# Mutating an antibody Fv against a DUF3572 family protein

An arginine projects from a helix of the target, a DUF3572 family protein from Rhodobacterales, placing a positive charge beside a largely hydrophobic surface. The binder is an antibody Fv.

Target sequence: MKKEIAQEKAIAALVWLSSDDALTGQFLGASGLSVEDMRAAIAKGDHGFLSAVVEFISQDDAWVVEAAGAIGLTPDEFVTLRQVMLGRSATHWT

Starting Fv: VH: EVQLQQPGPVLVKPGASVRMSCKASGYTFTSYGMNWVKQSHGKSLEWIGIIYPSNGNTKYNQKFKGKATLTVDTSSSTAYMELNSLTSEDSAVYYCTRAISEILGLSGMDYWGQGTSVTVSS VL: DVVLTQTPLSLPVNIGDQASISCKSTKSVVDSDGLNFLDWYLQKPGQSPQLLIYLAKIRFSGVPDRFSGSGSGTDFTLKISRVEAEDLGVYYCFQSLSGPTFGSGTKLEIK

Co-folded model of the target and the binder:
Amino acid sequence: MKKEIAQEKAIAALVWLSSDDALTGQFLGASGLSVEDMRAAIAKGDHGFLSAVVEFISQDDAWVVEAAGAIGLTPDEFVTLRQVMLGRSATHWT
Amino acid sequence: EVQLQQPGPVLVKPGASVRMSCKASGYTFTSYGMNWVKQSHGKSLEWIGIIYPSNGNTKYNQKFKGKATLTVDTSSSTAYMELNSLTSEDSAVYYCTRAISEILGLSGMDYWGQGTSVTVSS
Amino acid sequence: DVVLTQTPLSLPVNIGDQASISCKSTKSVVDSDGLNFLDWYLQKPGQSPQLLIYLAKIRFSGVPDRFSGSGSGTDFTLKISRVEAEDLGVYYCFQSLSGPTFGSGTKLEIK
């Protein structure tokens, strides 16, 4: 998965998260961040914020399955997305 | 499998009212705003308004205030639009369409109904 | 009202050509957070509109990567890198920052 595609999918994952009030509340509560921070992350492509979203979703297998389906990935491709956003997989070849 | 089911074509008389439905399935109805869009004869598209099923709040295009009324029935996951005082100018296809996320306002109307064709005959 | 002007109104192409569609707004559609409230929709013959691009650049899930959006403020472009037969139809831009409005449409047709 290329870095540009991973950023695009991470933004889509953030959009999916924002549609669920309960999950949004859990993410923002745990991170101390705001809805304005979510909007700014989309506008700027903030890697740190987007990586935190992908990590948050990755805590629960059911969330991964649902998020992956919503953004056009398989659950395995969502795991690859997580690795690329962490930068360890991206340092392999990009 | 998000689906928005709208009824087939309707024929109505001038001066009458029509209420059309948009039945949602495959997602949590109360989590997403529902937009309505008018398309005149396969051409111009016009945004009519949005309703938020969680609280029933609405926003209307100024052009359609007094013409269109948006409501929801959360128990049946159905949105409704009523058009009153129909004229030939109201003959069009009317779509319901979901807003992708409330934090993005009206950007991203991601799933659309098949549309209801309304014909106002004299 | 914010007026969206699309050019060209009709775009005849061959399969495999690159296509480019312009949308120009009479007012900026960028909000205070830097988000461009400009979407692109495709309406294929006999179908409902479908979302391609939202917030100027974000591709909707399932949309092929040959579609890309660019631009900011008042000037926006939709590009199709290699046109396919399934891409035929009318393309609309839509702004939702101030009194939501659609563009006039651009018909993509095969020569």

All structures and changes in binding described here are predictions, not measurements. Heavy- and light-chain residues carry the prefixes H: and L:, and target residues carry none. Numbering is sequential along each chain and follows no antibody scheme. Each candidate is built on, and compared with, the working design, the best one so far.

## 1. H:E102P

Proline replaces a CDR-H3 glutamate that has no stable target contact. The candidate is predicted to bind better and becomes the working design. H:P102 rests against S19, and its ring may also stiffen the loop.

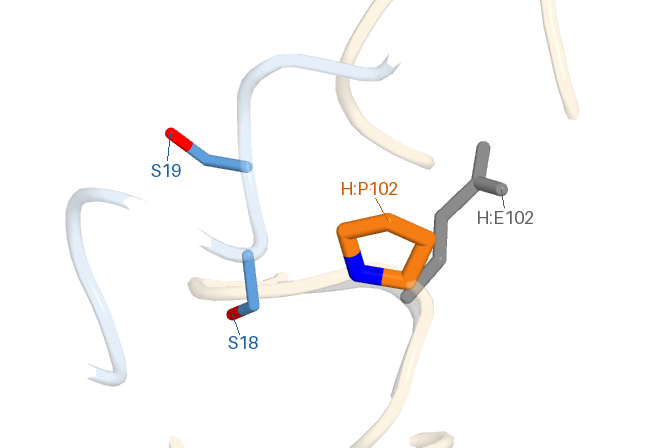
H:E102P near S18 and S19, with the old side chain gray, the new one orange and target residues blue. Only one of the repeated predictions is pictured each time, with dashes for its possible hydrogen bonds; the text follows the consensus of the predictions, so the two can differ.

## 2. H:I103L and H:S107A

H:I103 lies against S18, V35 and M38, and its backbone hydrogen-bonds to R39; H:S107 has no lasting contact. The calculation disfavors the pair. Leucine loses V35 but keeps the rest, while alanine adds nothing. Either mutation could be responsible.

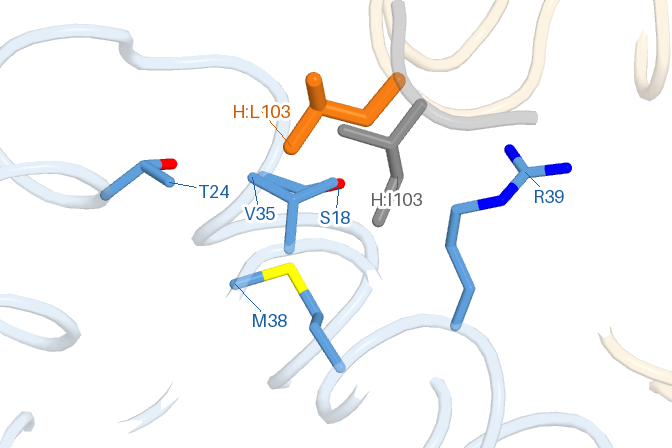
H:I103L with S18, T24, V35, M38 and R39.

## 3. H:S101N

This CDR-H3 serine hydrogen-bonds to S18. With asparagine, the Fv is expected to be a much weaker binder. No reliable complex emerges, so a poor fit of the longer amide is only a guess.

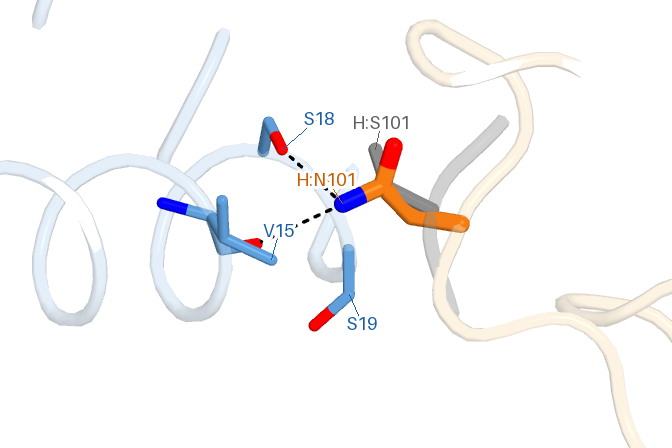
H:S101N with V15, S18 and S19.

## 4. L:Y54W

Framework residue L:Y54 sits against V15. Tryptophan is predicted to impair binding severely. It still meets V15, but H:L104 shifts from V15 to I42, and H:S31 gains a hydrogen bond to the S19 backbone. The larger ring may crowd CDR-H3.

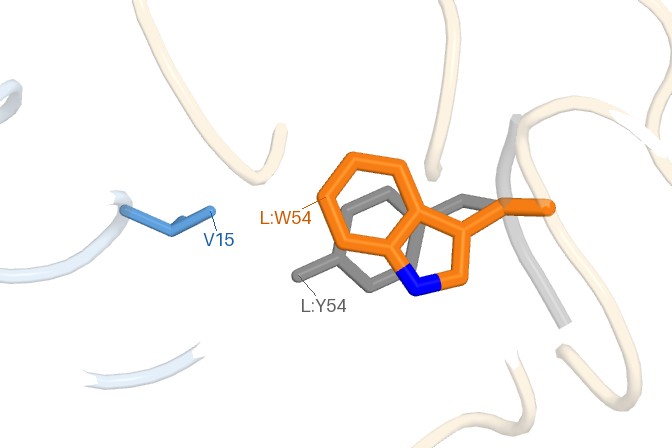
L:Y54W beside V15.

## 5. H:I103L and L:F37L

The mutation of H:I103, which contacts S18, V35, M38 and R39, is now paired with one at L:F37, which grazes R39. Together they are expected to help, and both are carried forward.

H:L103 gives up V35 and lies along R39, keeping its backbone hydrogen bond; L:L37 makes no steady contact. L:I58 and the L:R59 backbone gain contacts with E8, while L:Y54 eases away from V15. The smaller L:L37 may let the loops settle differently, but neither mutation is tested alone.

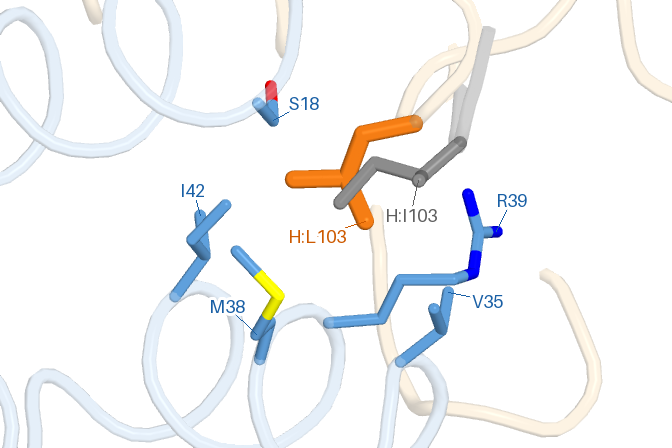
H:I103L with S18, V35, M38, R39 and I42.

## 6. H:A99S

H:A99, at the base of CDR-H3, has no persistent target contact. Serine leaves predicted binding essentially unchanged and is not adopted. It does not engage the target either.

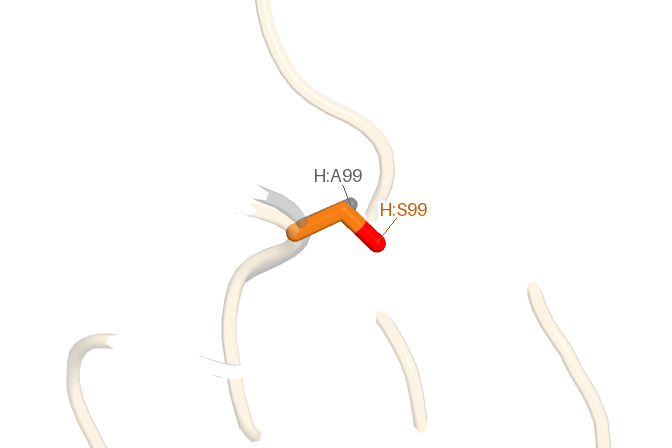
H:A99S, with no target residue close enough to draw.

## 7. H:L104P and L:L35I

H:L104 covers V15, and L:L35 spans R39, I42 and A43. The double mutant is strongly disfavored by the calculation and has no dependable docked arrangement. Proline could distort CDR-H3, or isoleucine could fit CDR-L1 poorly; their effects cannot be separated.

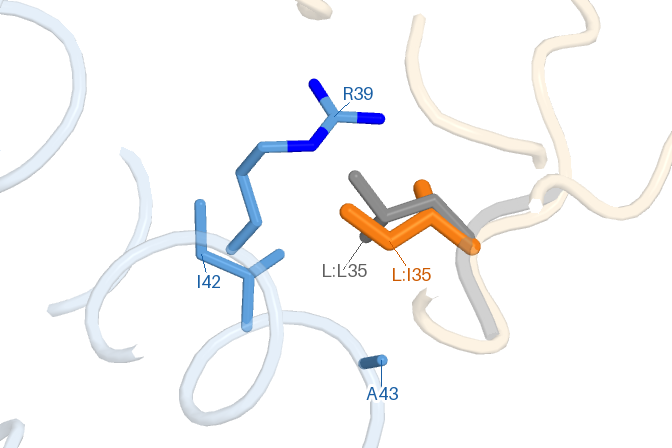
L:L35I with R39, I42 and A43, the variant overlaid on the earlier design's pose.

## 8. L:R59Y

L:R59 in CDR-L2 lies against E8, forming a salt bridge and a backbone hydrogen bond with it. Tyrosine is predicted to bind far worse. The ring touches E8 without either polar interaction; L:I58 loses E8, and L:Y54 regains V15. The missing charge pair is the likely cause.

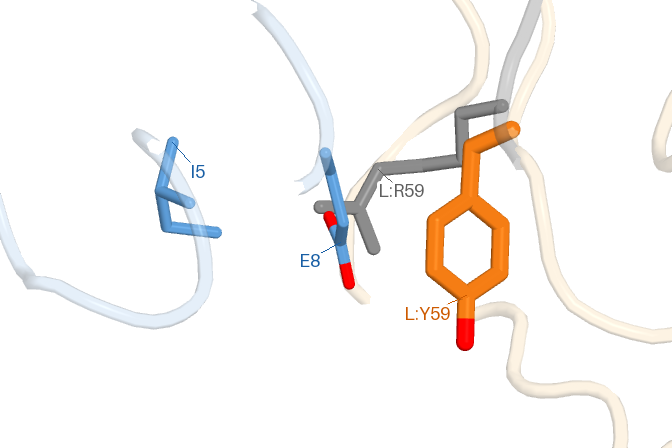
L:R59Y with I5 and E8.

## 9. H:L104V and L:Y54M

H:L104 contacts V15, while L:Y54 now only brushes A12 and V15. Changing both is expected to hurt greatly. The complex cannot be modelled with confidence, so any loss of packing around V15 remains conjecture.

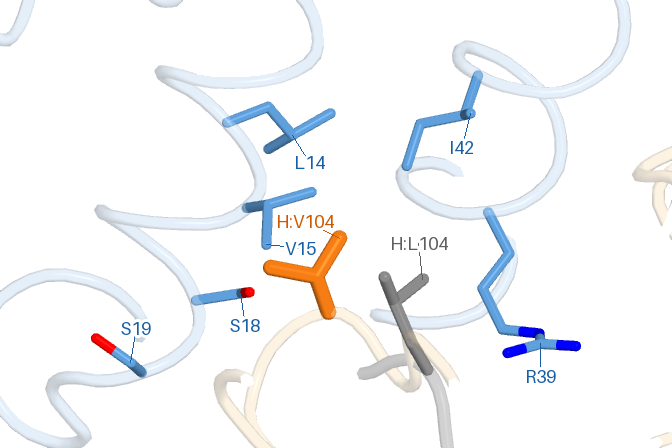
H:L104V with L14, V15, S18, S19, R39 and I42, the variant overlaid on the earlier design's pose.

## 10. H:L103T

H:L103 nestles against S18, M38 and R39. Threonine makes for a much weaker predicted binder. It hydrogen-bonds to S18, touches V35 and keeps the backbone bond to R39, but packing against M38 and R39 disappears, and CDR-L2 loosens at E8. A new hydrogen bond apparently cannot replace leucine's hydrophobic bulk.

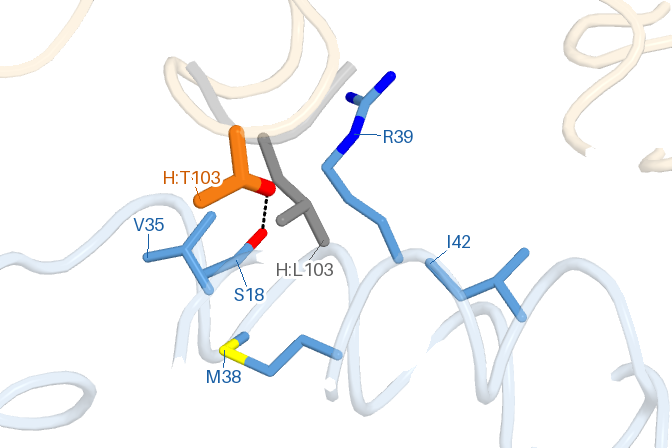
H:L103T with S18, V35, M38, R39 and I42.

## 11. H:S101T

Threonine replaces the serine that hydrogen-bonds to S18. The calculation shows no clear preference, so serine stays. The bond survives, and H:T101 and L:Y54 contact V15 as H:L104 leaves it. Unlike asparagine, threonine keeps a hydroxyl at the same reach, which may explain the tolerance.

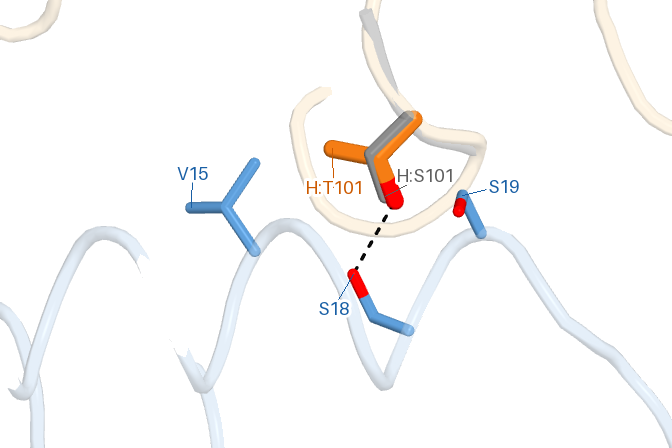
H:S101T with V15, S18 and S19.

## 12. H:Y32H

H:Y32 in CDR-H1 leans on S19 and hydrogen-bonds to it. Histidine is predicted to improve binding and joins the working design. It only skims S19, so the contacts do not explain the gain.

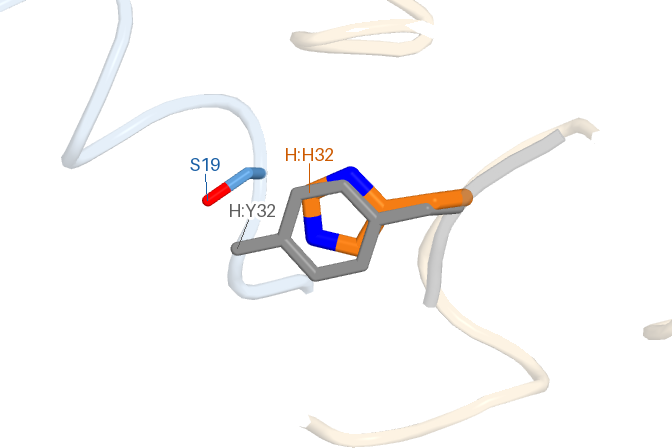
H:Y32H beside S19.

## 13. L:D33H and L:G34R

L:D33 forms a salt bridge with R39, and L:G34 lightly touches A43. This candidate is predicted to bind much worse. Histidine meets E36 and R39 without the salt bridge, and arginine merely grazes A43. L:I58 loses E8, and L:S61 its bond to the A70 backbone. A more positive loop probably suits R39 poorly, though neither mutation is isolated.

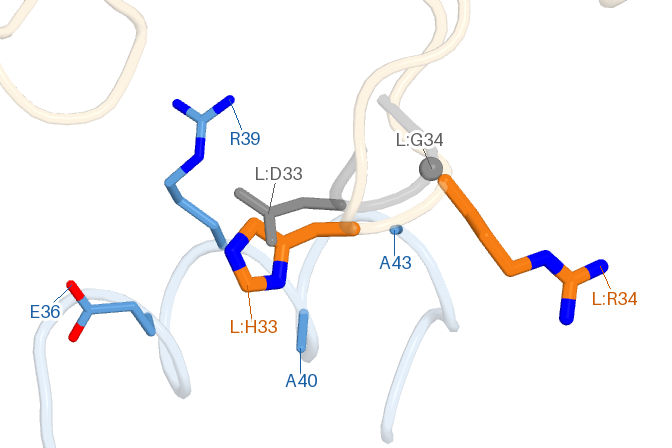
L:D33H and L:G34R with E36, R39, A40 and A43.

## 14. H:S101T and H:L103G

H:S101 bonds to S18, and H:L103 contacts S18, M38 and R39. The calculation strongly disfavors this combination. Threonine adds a bond to the S18 backbone, glycine scarcely reaches S18 and V35, and H:L104 takes over contacts with S18, M38 and R39. Because H:S101T alone was neutral earlier, the lost leucine is the likelier cause.

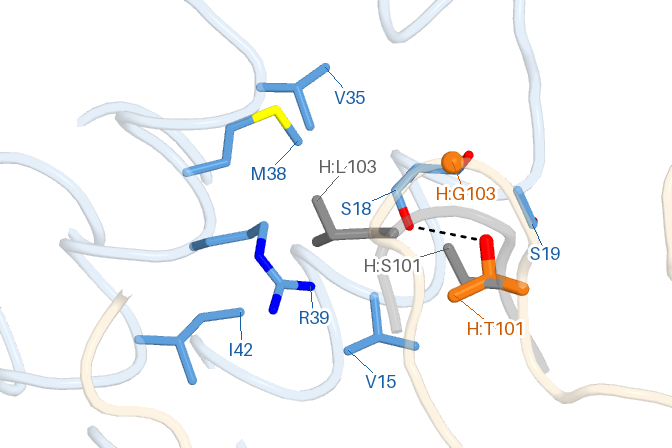
H:L103G and H:S101T with V15, S18, S19, V35, M38, R39 and I42.

## 15. H:L104Y

The leucine against V15 becomes tyrosine. A large drop in binding is predicted. Tyrosine only glances off R39, L:Y54 moves onto V15, and H:L103 loses M38 and R39, including its backbone bond. The ring seems too large to fit without displacing the loop.

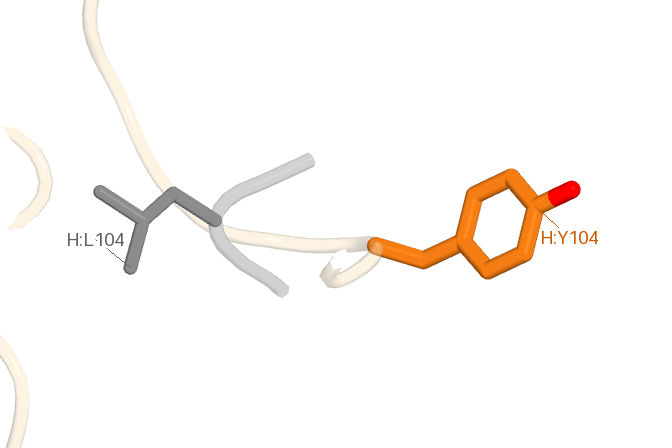
H:L104Y, the old binder overlaid on the new pose, with no target residue close enough to draw.

## 16. L:L55H and L:R59S

L:L55 is at the edge of I42, and L:R59 pairs with E8. These mutations are expected to weaken binding sharply, and the resulting pose is uncertain. Serine, like tyrosine, cannot supply the salt bridge, but histidine may contribute too.

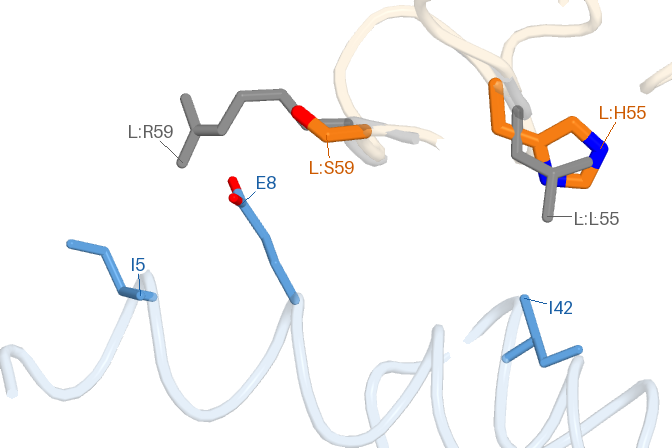
L:R59S and L:L55H with I5, E8 and I42.

## 17. H:S31T and L:L35F

H:S31 makes slight contact with S19, and L:L35 lies across R39, I42 and A43. The Fv is expected to be a far weaker binder. Both new residues keep those partners, but L:I58 and L:R59 lose packing against E8, and L:R59 its backbone bond. Phenylalanine may tilt the light chain, although threonine is not ruled out.

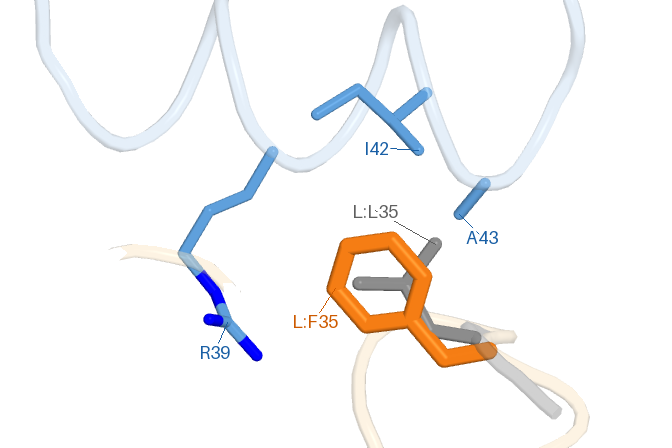
L:L35F with R39, I42 and A43.

## 18. L:D33K

Lysine replaces the aspartate that pairs with R39. The reversal is predicted to impair binding and is not kept. L:K33 touches E36, R39 and A40 but forms no salt bridge, and probably suffers from the like charge of R39.

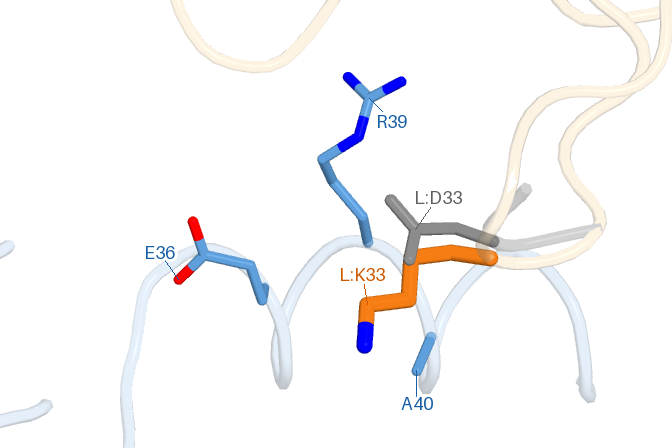
L:D33K with E36, R39 and A40.

## What the predictions favor

The best design carries H:Y32H, H:E102P, H:I103L and L:F37L. It is predicted to bind far better than the starting Fv, with a confidently modelled interface.

Final Fv: VH: EVQLQQPGPVLVKPGASVRMSCKASGYTFTSHGMNWVKQSHGKSLEWIGIIYPSNGNTKYNQKFKGKATLTVDTSSSTAYMELNSLTSEDSAVYYCTRAISPLLGLSGMDYWGQGTSVTVSS VL: DVVLTQTPLSLPVNIGDQASISCKSTKSVVDSDGLNLLDWYLQKPGQSPQLLIYLAKIRFSGVPDRFSGSGSGTDFTLKISRVEAEDLGVYYCFQSLSGPTFGSGTKLEIK

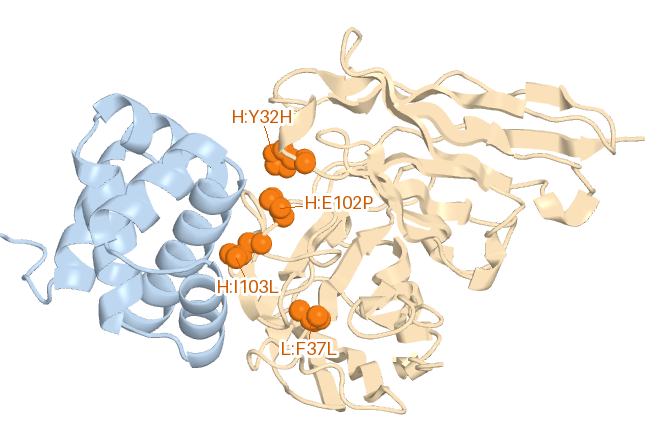
The final complex, with the target pale blue, the binder pale orange and side chains that differ from the start as orange spheres.

The predictions favor complementary charges around a hydrophobic center. R39 takes the aspartates L:D31 and L:D33, and E8 takes the arginine L:R59. Between them, aliphatic side chains cover the helices: H:L103 at M38 and R39, H:I100 and H:L104 at V15, L:L35 at I42 and A43, and L:I58 at I11. S18 suits a small hydroxyl residue at H:101, while L:S61 bonds to the backbone of G69, A70 and G72. Near S19, proline is favored at H:102 and histidine at H:32, the latter for no evident reason.

The calculations argue against removing the charge at L:33 or L:59, shrinking H:L103, placing asparagine at H:101, and introducing larger rings at H:104 or L:54. L:L35 is also best left alone, although its replacements appear only in paired mutations.